Researcher: The target is methylated-DNA--[protein]-cysteine S-methyltransferase from Listeria: MIEYDEFGPARLFFAVREDKLIFVSGCECGEKELQDWLAKHFPAEQTVRVELPVFREWLRAYFAGEKVGIPPYGLTGTAFQKQVWEALFEVHRGETISYTALAEKIGKKSAVRAVASAVGKNPLLIVCPCHRIIGKNGTLHGYRGGLAMKKRLLELEQSN

The starting binder is: SALKRLEDDIVALIFLIGGDRELRREAKALLRKIEAAIRDGDDTPETIRSLARELQRIYAKLKAKARAAQ

Modelled complex:
């Protein structure tokens, strides 16, 4: 069974399976983004809307600029995608690196475009910090939650 | 609790507002009201409904500004 909840009036939705965070939507992307993703990856699983106070408090603390750890999570994807996503956790709050630097970090320097594609498919927005990967010129390039959200997250992380 | 949910919601709203000075001032004022209600244990239905209405009003203003700016 998959449990999900909403954070804020912006309808940031997130889902938990077996006490692990499995999906975080973009701001304003709403319940539809979550439900489409669950239908694709867990079509036979029952889903239920419930209060999930532990993960709501994590999000509140993050948005308030407080120092937060990594909550329990589960990654849904290919082995290559998971390798890319696991490396993102090493890019700390207030830091940014290039897509090329990320590819070098995981020994995939010749596959930067494939790495960038995997970054864009990150299922755990905010928690798995793909927003910290930018172009060498400071260009944002893309973000599953939209460039406005990516910019806001970077601004939040620089101000604290 | 309902007050805790409102606190979470207003923190997210302040993030979404960003640099809009008028809306940030309104949202931060509402955050202070919610924090005071939590501190004082003021969780009556009237208090919660009043705070929730203020939050929705600020969010409606944000959405209206976003549509106008498109």
């Amino acid at each position: 069974m998959i449990e999900y909840d909403e954070f804020g009036p912006a309808r940031l939705f997130f889902a938990v399976r077996e006490d692990k965070l499995i999906f975080v939507s973009g701001c304003e992307c709403g319940e539809k983004e979550l439900q489409d993703w669950l239908a694709k990856h867990f079509p036979a699983e029952q889903t239920v809307r419930v209060e999930l106070p532990v993960f709501r408090e994590w999000l509140r603390a993050y948005f308030a600029g407080e120092k937060v750890g990594i909550p329990p999570y589960g990654l849904t994807g290919t082995a290559f995608q998971k390798q890319v996503w696991e490396a993102l956790f090493e890019v700390h709050r207030g830091e940014t690196i290039s897509y090329t630097a990320l590819a070098e970090k995981i020994g995939k320097k010749s596959a930067v475009r494939a790495v960038a594609s995997a970054v864009g498919k990150n299922p755990l927005l905010i928690v798995c910090p793909c927003h910290r990967i930018i172009g060498k010129n400071g260009t944002l390039h893309g973000y599953r939650g939209g460039l406005a959200m990516k910019k806001r997250l970077l601004e939040l992380e620089q101000s604290n | 609790s309902a007050l805790k949910r409102l606190e979470d919601d207003i923190v997210a709203l302040i993030f979404l507002i960003g640099g809009d000075r008028e809306l940030r001032r309104e949202a931060k004022a509402l955050l202070r009201k919610i924090e005071a209600a939590i501190r004082d244990g003021d969780d009556t239905p009237e208090t919660i409904r009043s705070l929730a209405r203020e939050l929705q009003r600020i969010y409606a203003k944000l959405k209206a500004k976003a549509r106008a700016a498109q």

Modeller: All the structures and binding effects here are computed predictions, not measurements.

Researcher: Step one changes the binder's L to R at position 16 and Y to M at position 59. L16, in its first helix, touches target A10; Y59, in its third, touches P9 and A10. What happens?

Modeller: The variant underperforms the starting design in silico and has no reliable placement. Either replacement could disturb the nonpolar contact with that target loop.

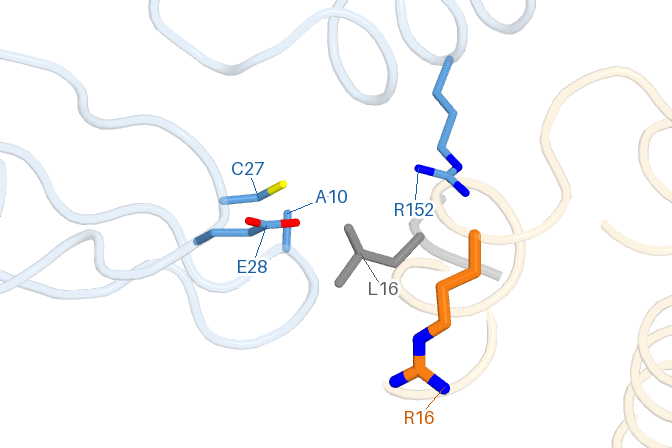
L to R at position 16 near target A10, C27 and R152, with the old side chain gray, the new one orange and target residues blue. In every panel, a dashed line is a polar contact in that particular model; the discussion ignores those that don't recur across predictions.

Researcher: What about D to V at position 9 and G to E at position 19? D9 hydrogen-bonds to target G8's backbone and touches P9; G19, in a loop, grazes target R152.

Modeller: A large predicted loss, with the binding mode uncertain. Valine's side chain cannot make that hydrogen bond, though losing a flexible glycine may also matter.

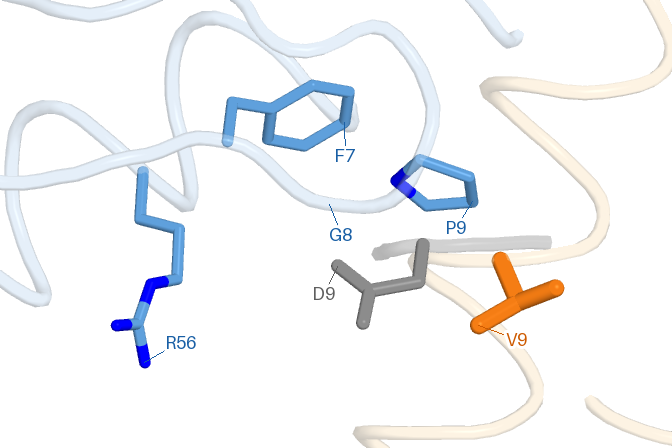
D to V at position 9, near target G8, P9 and R56.

Researcher: Next, V to Q at position 11 and L to M at position 13. V11 rests against the target's helical R60, F63 and A64, and L13 against P9.

Modeller: This is expected to be a weaker binder, and no clear arrangement emerges. Polar glutamine may suit that largely nonpolar patch poorly.

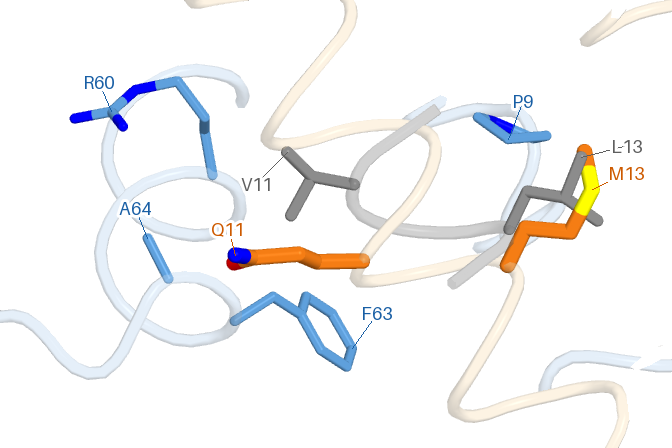
V to Q at position 11 and L to M at position 13, near target P9, R60, F63 and A64.

Researcher: And L to M at position 13 paired with R to H at position 5? R5 forms a salt bridge with target E51 and leans on R56.

Modeller: The prediction hardly moves, so the starting design remains the reference. H5 only brushes those residues, while M13 keeps the P9 contact. That points to Q11 as the previous step's likelier problem.

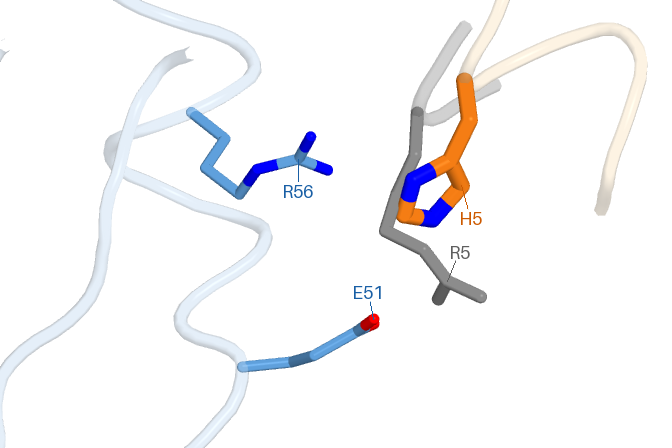
R to H at position 5, near target E51 and R56.

Researcher: Suppose R to W at position 5 comes with F to D at position 15. F15 lies against target F63, R152 and L153.

Modeller: It underperforms badly in silico, without a dependable position on the target. Burying a charge beside F63 and L153 is probably costly, though W5 may contribute.

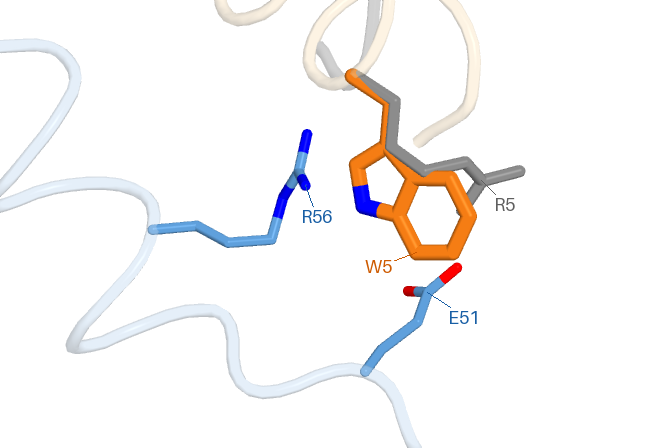
R to W at position 5, laid onto the earlier design's pose, near target E51 and R56.

Researcher: How about K to W at position 4 and F to E at position 15? K4 pairs with target E57, close to the like-charged R60.

Modeller: Again a large predicted loss and no trustworthy pose. Both steps replace the F15 ring with an acid, making that the shared suspect.

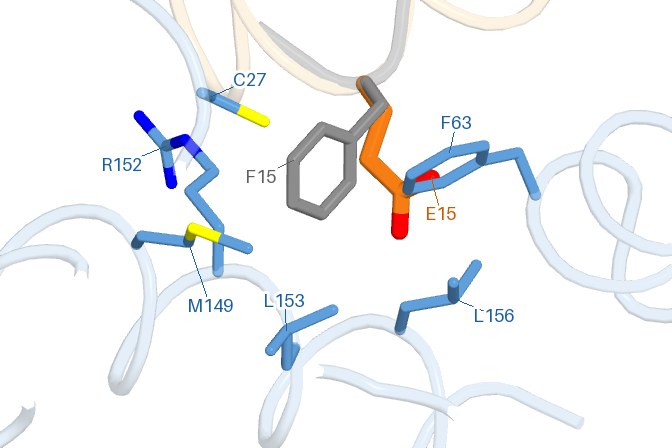
F to E at position 15, laid onto the earlier design's pose, near target F63, M149 and L153.

Researcher: Now E to W at position 7, F to I at position 15 and G to W at position 18. E7 just reaches target R60, and the loop residue G18 skims R152.

Modeller: A much weaker binder is expected, its placement unresolved. Isoleucine may not fill the ring's space, but the added tryptophans blur the cause.

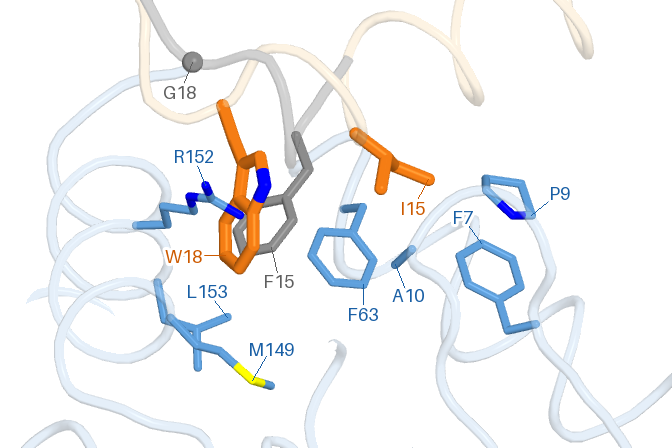
F to I at position 15 and G to W at position 18, near target F63, M149, R152 and L153.

Researcher: In the third helix, take Y to F at position 59, L to H at position 62 and A to E at position 66. Only Y59 has steady target contacts, with P9 and A10.

Modeller: That outperforms the reference in silico and takes its place. F59 touches only P9, H62 makes no lasting contact, E66 approaches the like-charged target E28, and L13 leaves P9. These contacts do not explain the gain.

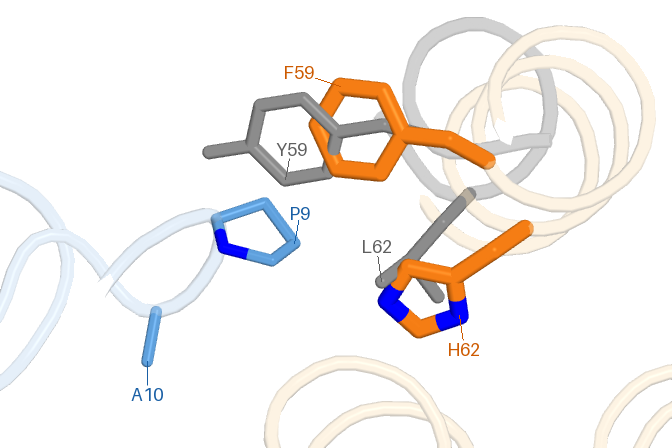
Y to F at position 59 and L to H at position 62, with target P9 and A10.

Researcher: Then E to R at position 7 and A to F at position 12? E7 currently rests on target R60, and A12 on target F7 and P9.

Modeller: A large predicted gain makes this the reference. R7 forms a salt bridge with target E57, while K4 loses its own. F12 reaches the target's F7-to-A10 stretch plus L12, C27, F63 and M149, and binder F15 adds M149 and L156. The new ring probably fills a hydrophobic pocket that alanine leaves empty.

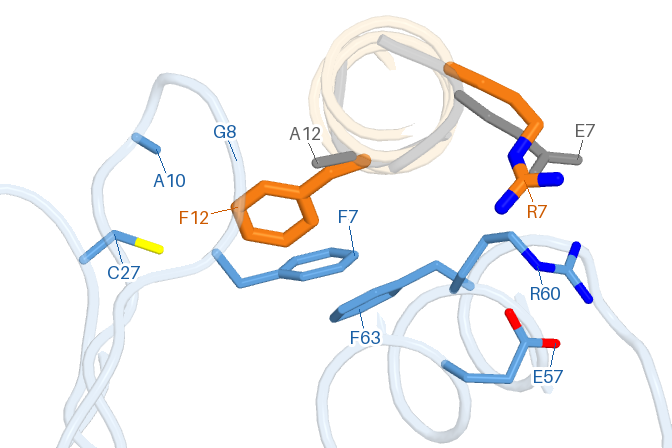
A to F at position 12 and E to R at position 7, near target F7, C27, E57, R60 and F63.

Researcher: What of L to I at position 55 and K to V at position 63? Both are in the third helix, L55 touching target P9 and K63 pairing with target E28.

Modeller: The predicted result is about level, and the reference stays. I55 still meets P9, while V63 gives up the salt bridge, which seems dispensable in this combination.

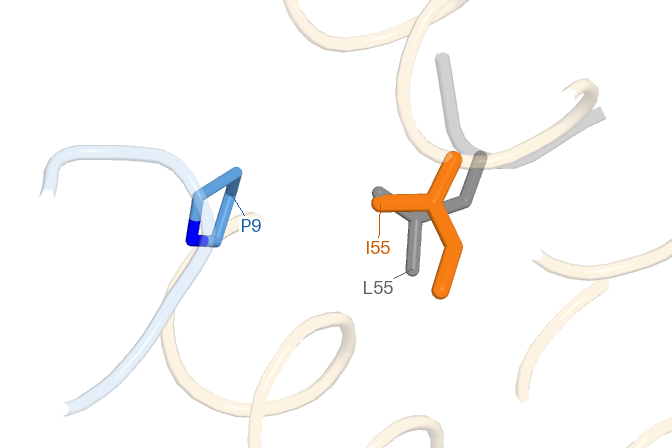
L to I at position 55, beside target P9.

Researcher: And K to I at position 63 with A to E at position 36? A36, in the second helix, has no steady target contact.

Modeller: Here there is a predicted loss. Neither new residue engages the target. The same salt bridge disappears in the previous step without evident harm, so the contacts leave this unexplained.

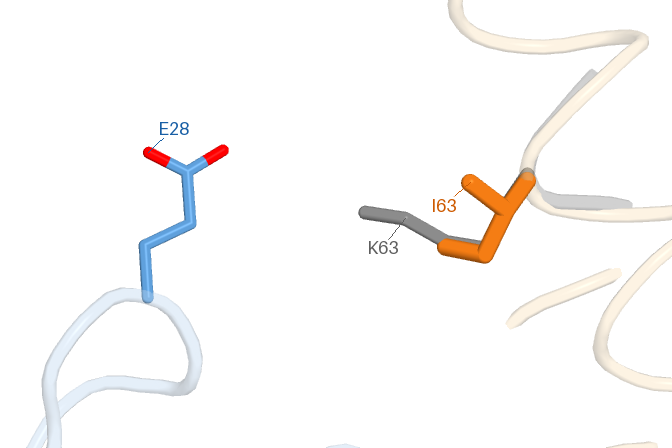
K to I at position 63, near target E28.

Researcher: Consider R to L at position 7 and T to S at position 44. R7 bridges to target E57 and lies against R60; T44 is in a loop and makes no stable target contact.

Modeller: It performs much like the reference in silico and is not kept. L7 retains the R60 contact, and K4 recovers E57. This suggests F12 supplies most of the earlier large gain.

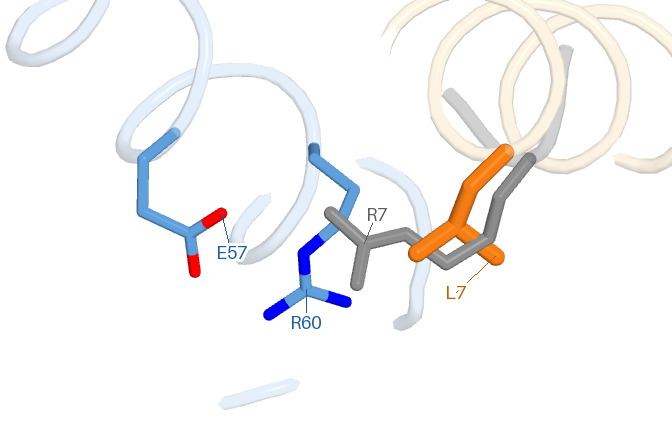
R to L at position 7, near target E57 and R60.

Researcher: Next, F to W at position 15 and L to F at position 55. F15 sits among target F63, M149, R152, L153 and L156, and L55 against P9.

Modeller: The pair is expected to be a far weaker binder. W15 gains target C27 and a hydrogen bond to R152's backbone but loses M149; F55 stays on P9. Either larger side chain may crowd the fit.

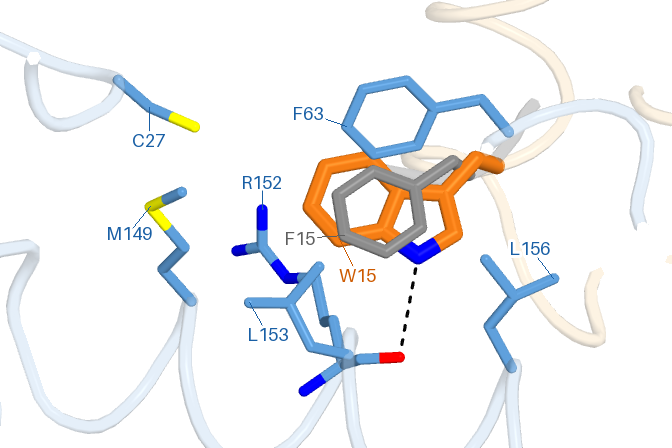
F to W at position 15, among target F63, M149, R152, L153 and L156.

Researcher: What about K to E at position 28 and F to Y at position 59? Binder K28, in the second helix, has no regular target contact; F59 touches P9.

Modeller: This is expected to be a stronger binder and becomes the reference. The restored Y59 reaches target P9 and A10, L13 returns to P9, and L16 meets M149. The binder's E28 makes no steady contact. The target loop may be better cradled, but tyrosine cannot take sole credit, since an earlier predicted gain removes it.

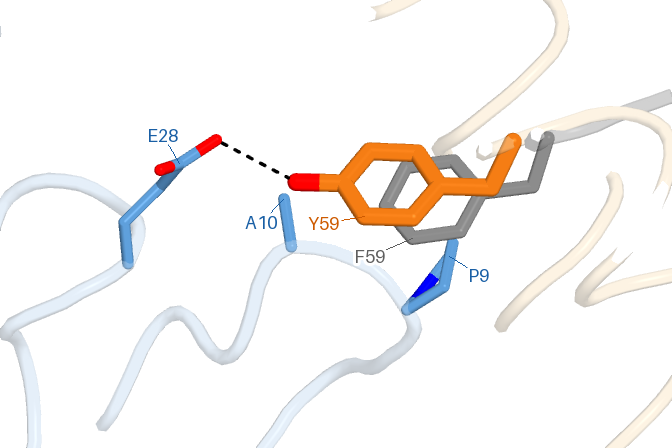
F to Y at position 59, near target P9, A10 and E28.

Researcher: Now D to A at position 9 and G to Q at position 18. D9 holds target G8's backbone and forms a salt bridge with R56; G18 grazes R152.

Modeller: The predicted loss is large. A9 touches only P9, and Q18 settles against R152. As with valine, the missing carboxylate is a plausible cause, although both steps also replace a loop glycine.

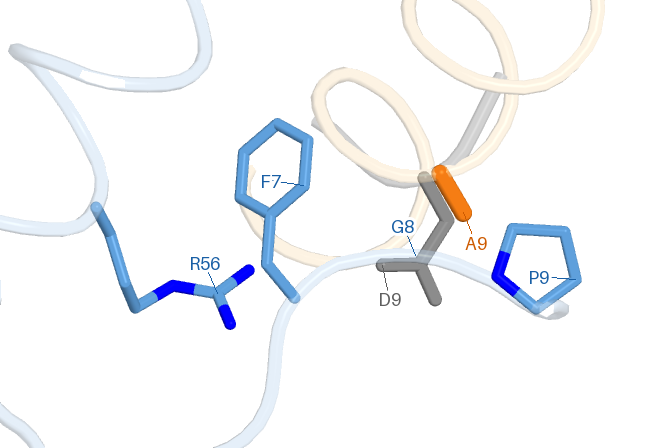
D to A at position 9, near target G8, P9 and R56.

Researcher: And L to W at position 16 with G to E at position 18? L16 touches target M149 and makes a backbone hydrogen bond to R152.

Modeller: It underperforms in silico. W16 spreads over target C27, A148, M149 and R152, and E18 pairs with K151 but nears the like-charged E155. Meanwhile D9 loses its hydrogen bond and salt bridge, so the new contacts may shift the helix off better ones.

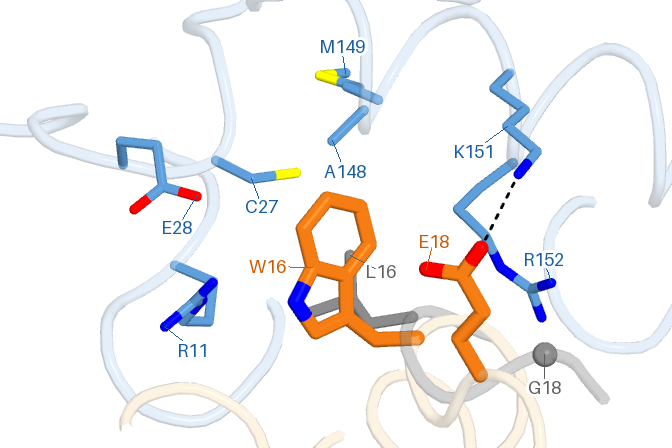
L to W at position 16 and G to E at position 18, near target C27, M149, K151 and R152.

Researcher: How do R to L at position 7 and K to V at position 63 fare together? R7 now sits near the like-charged target R60, and K63 pairs with target E28.

Modeller: They bring a predicted loss. L7 lies against R60 and K4 regains E57, but the salt bridges from K63 and D9 disappear. Each replacement appears in a neutral step on the previous reference, so their effects probably depend on context.

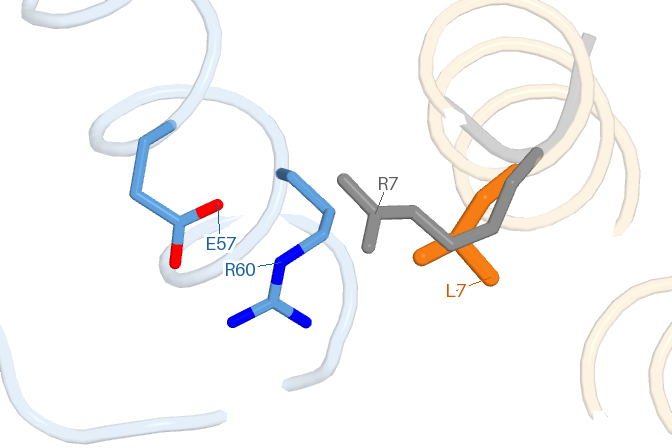
R to L at position 7, near target E57 and R60.

Researcher: Which design comes out best overall?

Modeller: The reference from step fourteen, expected to be a far stronger binder than the start, with a confidently predicted interface. It carries R7, F12, E28, H62 and E66: SALKRLRDDIVFLIFLIGGDRELRREAEALLRKIEAAIRDGDDTPETIRSLARELQRIYAKHKAKERAAQ

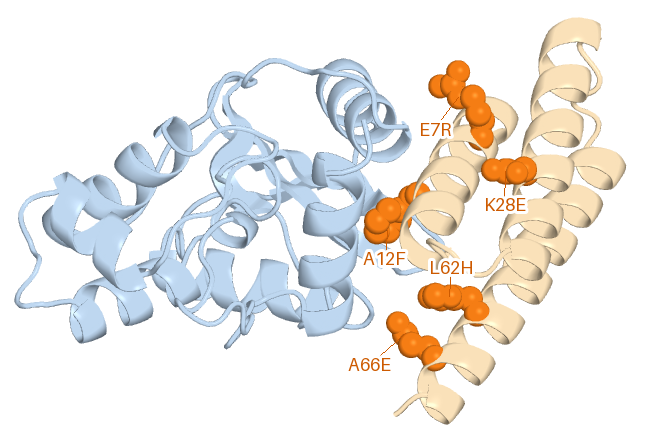
The whole final complex, target pale blue and binder pale orange, with side chains that differ from the start as orange spheres.

Researcher: What does this target want from a binder?

Modeller: The predictions favor a hydrophobic face on the first helix: F12 against target F7, L12, C27, F63 and M149, F15 against F63, M149, L153 and L156, and V11 and L16 flanking them. They favor acidic D8 and D9 beside target R56, with D9 also hydrogen-bonding to G8's backbone, and L13, L55 and Y59 around target P9. Positions 5 and 7 look more tolerant.

Although the replacements come in combinations, the predictions argue against replacing F15, putting a polar residue at position 11, removing D9's carboxylate, enlarging L16, or swapping the loop glycines at positions 18 and 19.